Engineer: A phenylalanine in a loop, next to a proline, marks this site on molybdenum cofactor guanylyltransferase from Alphaproteobacteria.

The target is: MGNQIGCVLLAGGLARRMGGGDKGLKTVQGKPIIERVLETITPQVGPLVINANGDGARFAHLGHEVVGDSVEGFVGPLAGVLAGMDHLVGQCEWILSVPTDTPFLPDDLVTRLKEPLDEGNKIVMAHSGGFDHPVVALWSMDLREELRKALIEEEMRKLKQWIKRYPHASVEWETDPLDPFFNANRPEDIAGL

The starting 63-residue minibinder is: QRRPMTEDERRRLRRIFERLVERARRAPPGRRERYAEEVEIFLALVMAAFTSGGEELERILRQ

Backbone model:
């Protein structure tokens, strides 16, 4: 329990909230991108849940619990992070968020994101190619109730705006040969949520 | 759009492809299959971007 990193896979919220389909179900060489993400991430984390709104049956074959948002209504990717925190509370002290449309995620993601944790950071996000990737981040579980308050009472929606409230860091990956955080969706469709 | 790839786009594609293949060739046994699959994923993404008008191609080839 104590040293495990939990994980919430943000499966349908971003694409669904913007009127798109489930981008992680898009296939490449006959395998959905979400399955490739799971193959990379599951060895790096402990308990993992898939956050999706609507009919969770579309993800049932993946072998992980599917959980909806804890906060009523559509409120963006922070709601997915909170859903993961609520469902994994008591099982981990840190939770990793990842989107479903990042097929090149590195196999050292968690190891590297943990590096600045002993500097007092509460949130650590991935960085590459000159950009922070706040949807790929470690979050301290002790932020759970503050996040709930921000979503409900303050109507907070933007990842980077909320992250700036706390000690935080970025960890940089090289983009040679390819950006590991490249996603199948346009970055602007995701980054502002 | 159905434009041909520019010379620059072809050069960047080749560079990324060659480096992905080399990473797969040099990979330790536990990673080699995954890196080889990533070459295939990269090529599929390039082809999809090109057939859908090419707008996404710059995003994929950005280094």

Analyst: That residue is the target's Phe104, and the binder's second helix lies across it. Every structure and binding effect here is computed by a prediction model, and none is measured. Each variant is compared with the incumbent, the best design so far.

Engineer: What about the binder's Arg31 to Lys, with Ala44 to Tyr?

Analyst: Arg31 forms a salt bridge with target Asp107, and Ala44 grazes target Val28. The variant ranks worse. Lysine keeps the bridge and tyrosine rests against Val28, so the contacts offer no clear explanation.

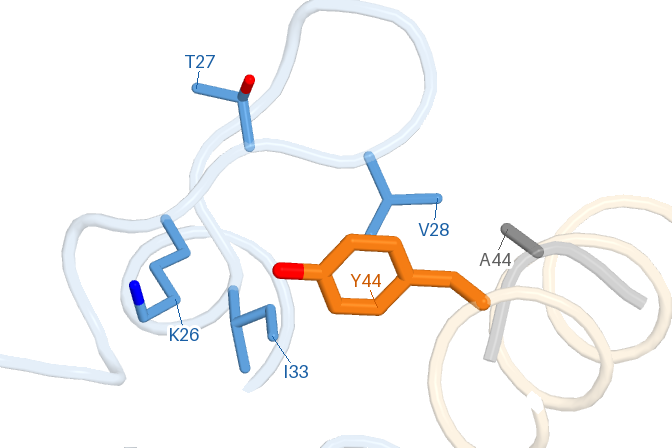
Ala44 to Tyr near target Thr27 and Val28, with the old side chain gray, the new one orange and target residues blue. Each close-up shows one of several predicted models, with close polar atoms joined by dashes; the text follows the consensus of the predictions, so the two can differ.

Engineer: Ile41 to Leu, Met47 to Phe and Ile60 to Arg?

Analyst: Ile41 nestles among the target's Val28, Arg36, Pro103 and Phe104. Met47 has no steady partner, and Ile60 meets target Phe182. The change is predicted to be neutral, so the incumbent stays. The pose shifts and Arg60 lets go, but leucine keeps all of isoleucine's partners, suggesting that either hydrophobic shape fits.

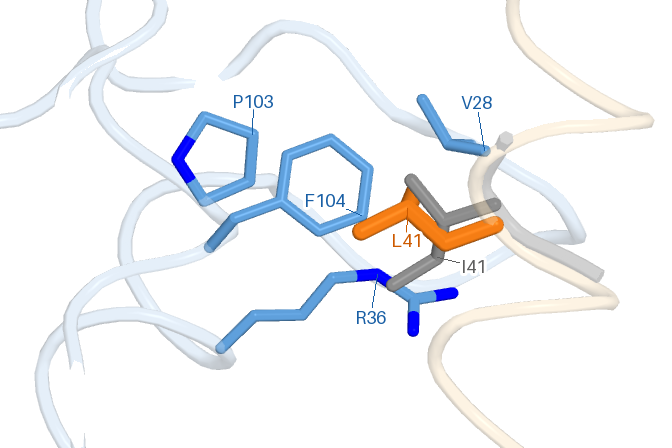
Ile41 to Leu among target Val28, Arg36, Pro103 and Phe104.

Engineer: Glu37 to Phe, Phe42 to Leu and Leu45 to Ala?

Analyst: Glu37 pairs with target Arg36, Phe42 touches target Leu178, and Leu45 covers Phe104 and Phe182. Computed binding goes down. In a shifted pose, Phe37 and Leu42 make only glancing contacts, and Ala45 moves to target Ile190. The smaller side chains at 42 and 45 probably underfill the hydrophobic surface.

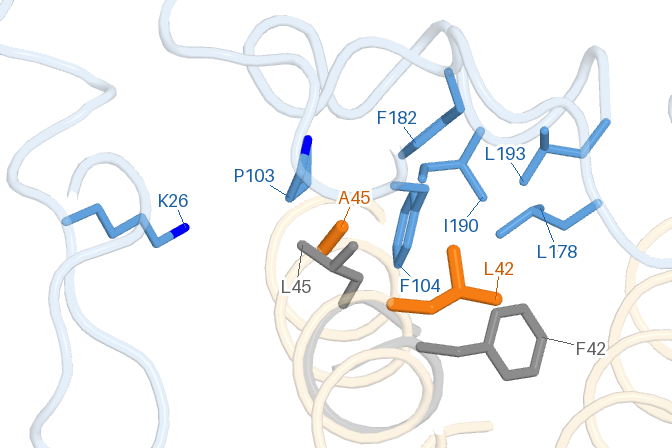
Leu45 to Ala and Phe42 to Leu near target Phe104, Leu178, Phe182 and Ile190.

Engineer: Glu38 to Tyr, Glu56 to Asp and Ile60 to Glu?

Analyst: Glu38 lies against Phe104, Glu56 bridges to target Arg186, and Ile60 meets Phe182. This is predicted to be deleterious. Tyr38 adds a hydrogen bond to the target's Leu105 backbone, but the pose moves and positions 56 and 60 disengage. Those losses may outweigh the gain.

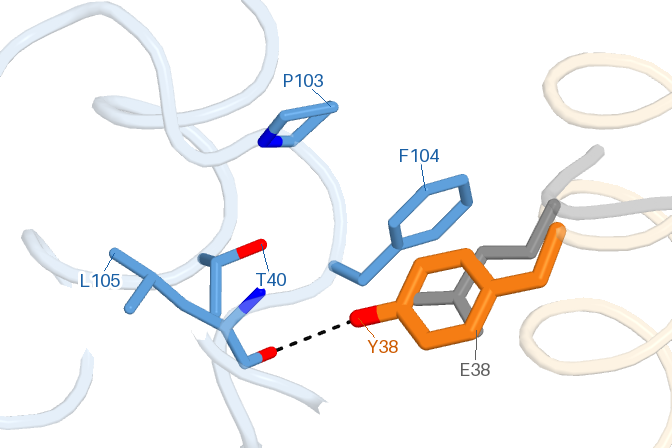
Glu38 to Tyr beside target Phe104 and Leu105.

Engineer: Arg23 to Trp, Phe42 to Arg and Leu45 to Met?

Analyst: Arg23 leans on target Pro177, while Phe42 and Leu45 cover Leu178, Phe104 and Phe182. The variant ranks far worse, and the model cannot place it reliably. A charge at 42, facing a hydrophobic surface, is one plausible cause.

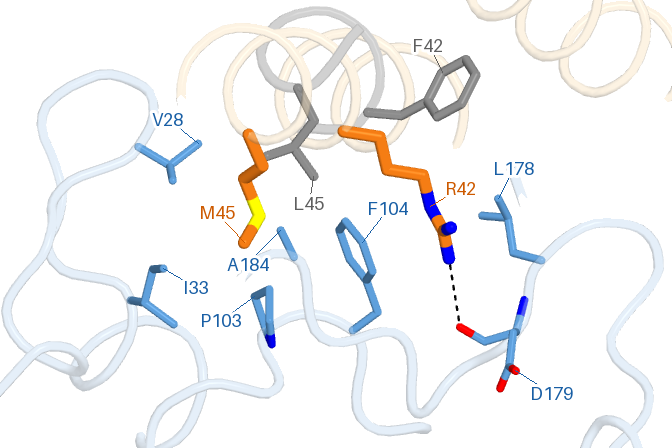
Leu45 to Met and Phe42 to Arg near target Phe104 and Leu178.

Engineer: Arg34 to Gln, Glu38 to Asn and Arg59 to Glu?

Analyst: Arg34 pairs with Asp107 and Glu38 touches Phe104. Arg59 contacts the target's Phe182 and Arg186 and hydrogen-bonds to its Asn183. Computed binding drops sharply. Gln34 turns to target Thr40, Asn38 stays on Phe104, and Glu59 only brushes the surface. Leaving Asp107 while adding negative charge may be the cost.

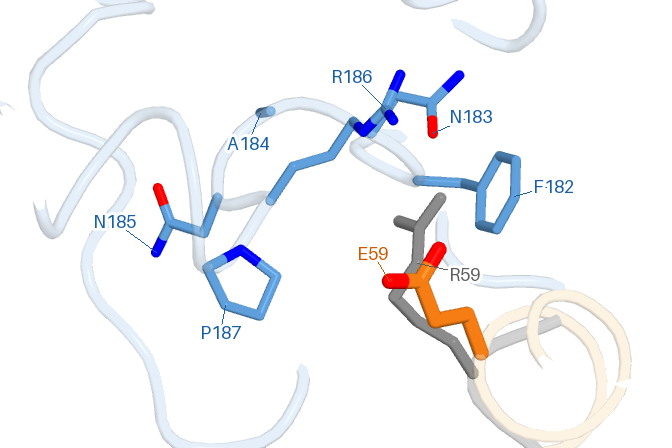
Arg59 to Glu near target Phe182, Asn183 and Arg186.

Engineer: Leu20 to Ile with Arg23 to Met?

Analyst: Both sit in the first helix, against Pro177. The pair is predicted to destabilize the complex greatly. Both new residues still touch Pro177, and Ile20 adds Leu178, so local contacts explain little. The pose does shift, separating binder Ile41 from Val28 and Glu37 from Arg36.

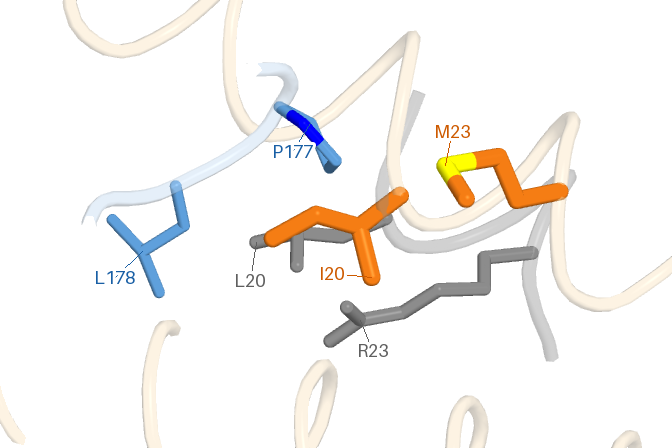
Leu20 to Ile and Arg23 to Met beside target Pro177 and Leu178.

Engineer: Ile16 to Ala, Tyr35 to Trp and Glu37 to Arg?

Analyst: Ile16 skims Pro177 and Leu178, Tyr35 skims Asp107, and Glu37 pairs with Arg36. This ranks worse. In an altered pose, Ala16 meets target Leu193, Trp35 has no steady partner, and Arg37 hardly reaches Arg36. Repulsion between those arginines may contribute.

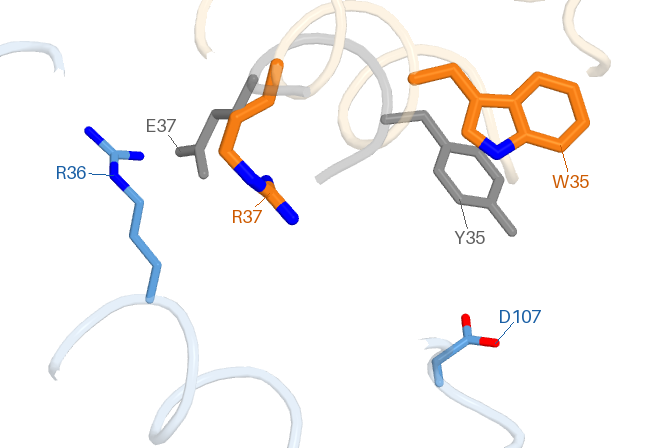
Glu37 to Arg and Tyr35 to Trp near target Arg36 and Asp107.

Engineer: Glu22 to Ala with Ala48 to Gln?

Analyst: Neither has a steady target contact. The pair is predicted to be beneficial and becomes the incumbent. Ala22 stays free, and Gln48 just reaches target Thr27. The binder resettles: its Arg12 hydrogen-bonds to the target backbone at Ala191 and Leu193, and its Ile16 meets Leu193, while Arg59 and Ile60 leave Phe182. The new seating may matter more than either side chain's own contacts.

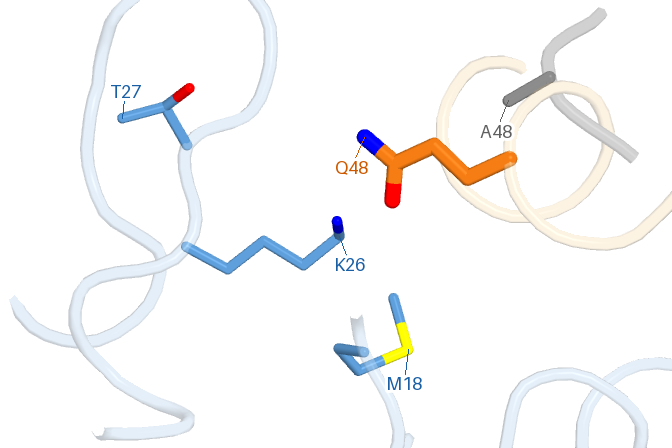
Ala48 to Gln near target Lys26 and Thr27.

Engineer: From there, Leu20 to Met, Glu37 to Ala and Ala44 to Gly?

Analyst: Leu20 now touches Pro177 and Leu178, Glu37 pairs with Arg36 but sits near target Glu39, and Ala44 rests on Val28. Computed binding goes up, and all three replacements carry forward. Met20 keeps its partners, and Ala37 gives up both the bridge and the like-charge neighbor. Gly44 may let the helix approach more closely, since binder Leu45 gains Val28 and Glu40 gains a backbone hydrogen bond with target Gln29.

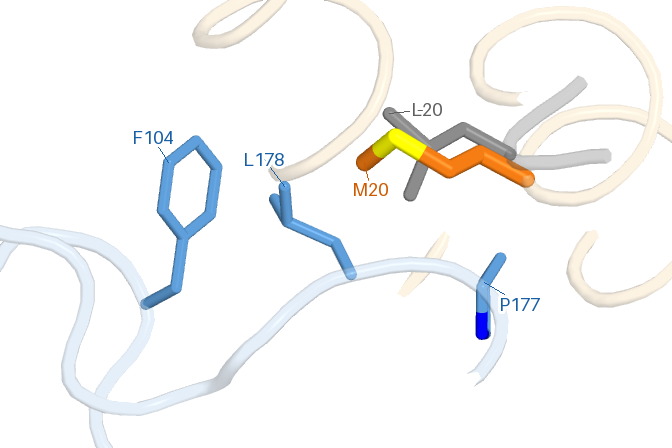
Leu20 to Met near target Phe104, Pro177 and Leu178.

Engineer: Arg34 to Tyr, Ile41 to Glu and Phe42 to Met?

Analyst: Arg34 now hydrogen-bonds to Thr40 and the Leu105 backbone and touches Asp107. Ile41 sits on Arg36, Pro103 and Phe104, and Phe42 on Leu178 and Ile190. The variant ranks much worse, with no dependable placement. Burying a carboxylate at 41 is a likely penalty, though it isn't isolated.

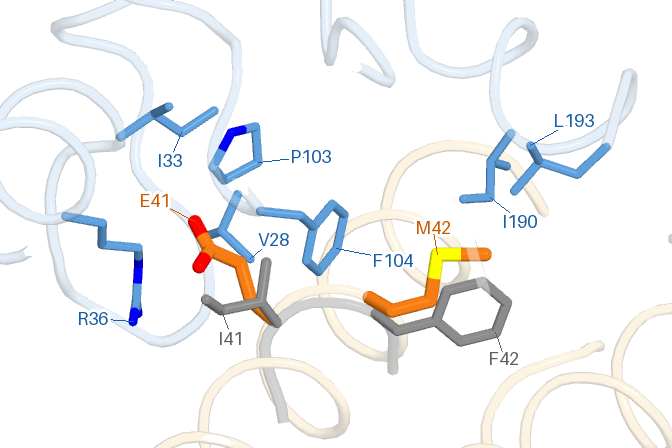
Ile41 to Glu and Phe42 to Met, laid onto the incumbent's pose near target Pro103, Phe104 and Ile190.

Engineer: Arg34 to His, Glu38 to Ser and Ser52 to Asp?

Analyst: Arg34 holds Thr40, Leu105 and Asp107, Glu38 touches Phe104, and Ser52 is free. These replacements are predicted to stabilize the complex, making a new incumbent. His34 keeps Leu105 and Asp107 and trades Thr40 for hydrogen bonds with Arg36. Ser38 stays on Phe104, and Asp52 remains free. Shorter polar side chains may allow a snugger fit, as binder Phe42 gains Phe104 and Gln48 gains target Pro187.

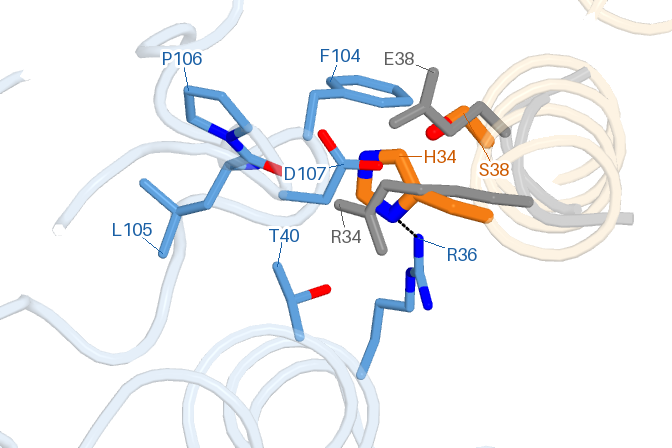
Arg34 to His and Glu38 to Ser near target Arg36, Phe104, Leu105 and Asp107.

Engineer: Arg3 to His, Gly44 to Ser and Gln48 to Phe?

Analyst: Arg3 grazes Ala191, and Gly44 grazes Val28 and Gln29. Gln48 touches Pro187 and hydrogen-bonds to the Thr27 backbone. Computed binding falls steeply. His3 and Phe48 find no partner, and Ser44 meets Val28 while Leu45 loses it. Phenylalanine cannot supply glutamine's hydrogen bond, and serine may crowd the helix.

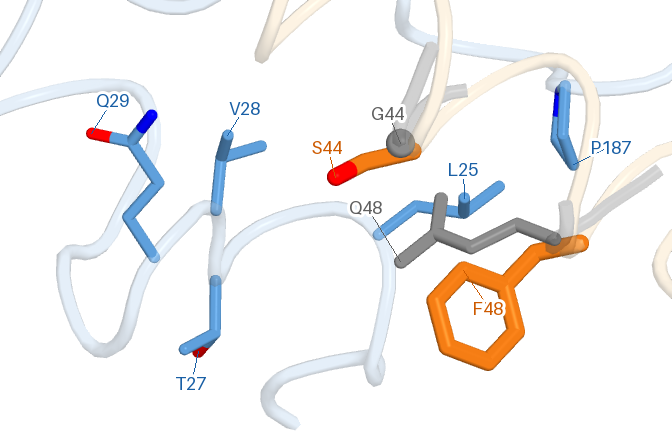
Gln48 to Phe and Gly44 to Ser near target Thr27, Val28 and Pro187.

Engineer: Arg12 to Tyr, His34 to Tyr and Gln48 to Ile?

Analyst: They hydrogen-bond, respectively, to Ala191, to Arg36 and Leu105, and to Thr27. The set is predicted to be deleterious. Tyr12 lies against Ala191 and Leu193, Tyr34 bonds to the Phe104 and Leu105 backbone but leaves Arg36, and Ile48 keeps only Pro187. The new contacts apparently don't repay the lost hydrogen bonds.

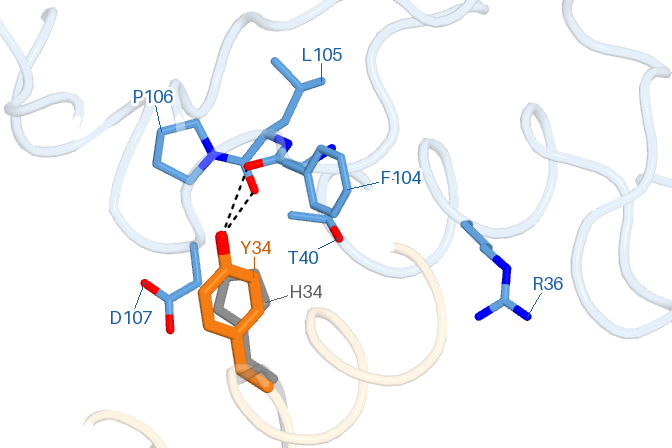
His34 to Tyr near target Arg36, Phe104, Leu105 and Asp107.

Engineer: Arg3 to Asn, Glu9 to Leu and Ser38 to Arg?

Analyst: Arg3 skims Ala191, Glu9 rests on it, and Ser38 touches Phe104. This ranks far worse. Asn3 disengages and Leu9 adds Ile190. Arg38 hydrogen-bonds to Thr40 and the backbone of Phe104 and Leu105, but His34 loses its bonds to Arg36 and Leu105. The long arginine seems to compete for the same space.

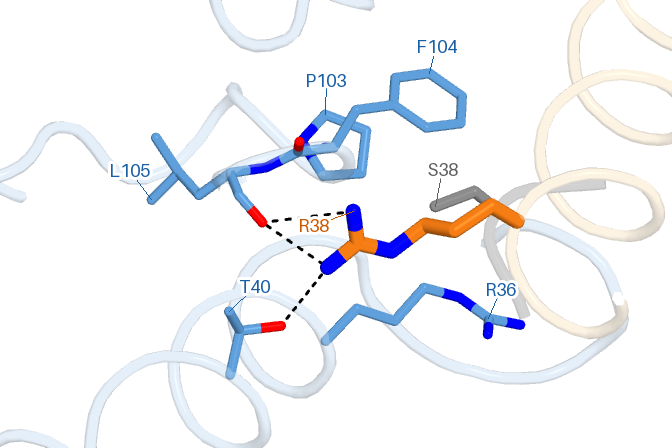
Ser38 to Arg near target Thr40, Phe104 and Leu105.

Engineer: Ser38 to Ala, Phe42 to Asn and Gly44 to Ala?

Analyst: Ser38 touches Phe104, Phe42 spans Phe104 and Ile190, and Gly44 skims Val28 and Gln29. The predicted destabilization is large, and no trustworthy pose emerges. A small polar asparagine is probably a poor substitute for the ring between those hydrophobic partners.

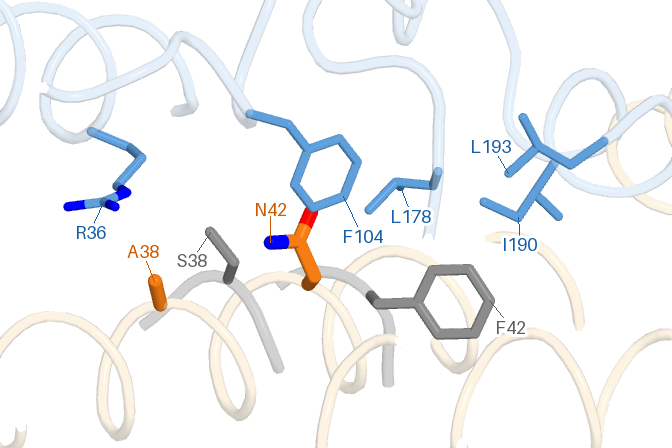
Phe42 to Asn and Ser38 to Ala, laid onto the incumbent's pose near target Phe104 and Ile190.

Engineer: Met20 to Phe, Arg23 to Val and Leu45 to Met?

Analyst: Met20 touches Pro177 and Leu178, Arg23 touches Pro177, and Leu45 meets Val28, Phe104 and Ile190. Computed binding goes far down. Those contacts survive, and Met45 adds target Ala184 and Pro187. However, His34 loses Arg36 and Ser38 leaves Phe104, so the extra bulk may disturb the far end of the second helix.

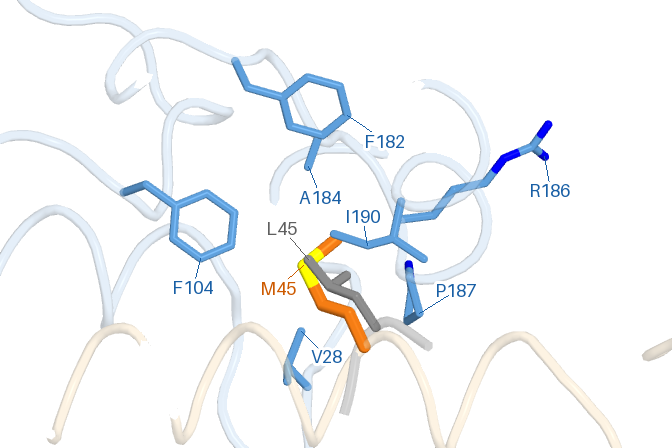
Leu45 to Met among target Val28, Phe104, Ala184, Pro187 and Ile190.

Engineer: Which design comes out on top?

Analyst: The incumbent carrying Met20, Ala22, His34, Ala37, Ser38, Gly44, Gln48 and Asp52. It ranks far better than the start, with a confidently predicted interface.

Its sequence is: QRRPMTEDERRRLRRIFERMVARARRAPPGRREHYAASVEIFLGLVMQAFTDGGEELERILRQ

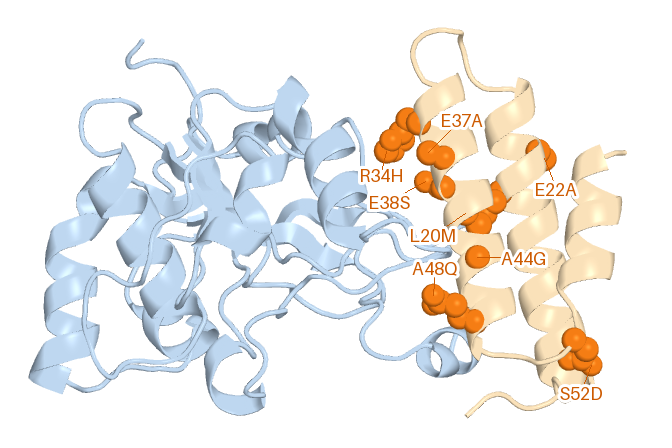
The final complex, with the target pale blue, the binder pale orange and side chains that differ from the start as orange spheres.

Engineer: So what does this target want from a binder?

Analyst: The replacements came in groups, so single-position preferences are inferences. The predictions favor a hydrophobic center over the target's Phe104, Val28 and Ile190: isoleucine or leucine at binder position 41, phenylalanine at 42 and leucine at 45. Small residues flank it, serine at 38 and glycine at 44.

At the rim they favor hydrogen bonds, from His34 to target Arg36 and Leu105, Gln48 to Thr27, and Arg12 to Ala191. The binder's Met20 and Arg23 cover Pro177, while its Arg19 and Arg31 pair with target Asp176 and Asp107. The starting salt bridge from Glu37 and the third helix's hold on Phe182 appear dispensable.

They argue against charged or polar side chains at 41 and 42, bulk at 38 and 44, and giving up Arg23, Phe42 or Leu45. Extra contacts are no reason to keep a replacement when its neighbors lose theirs.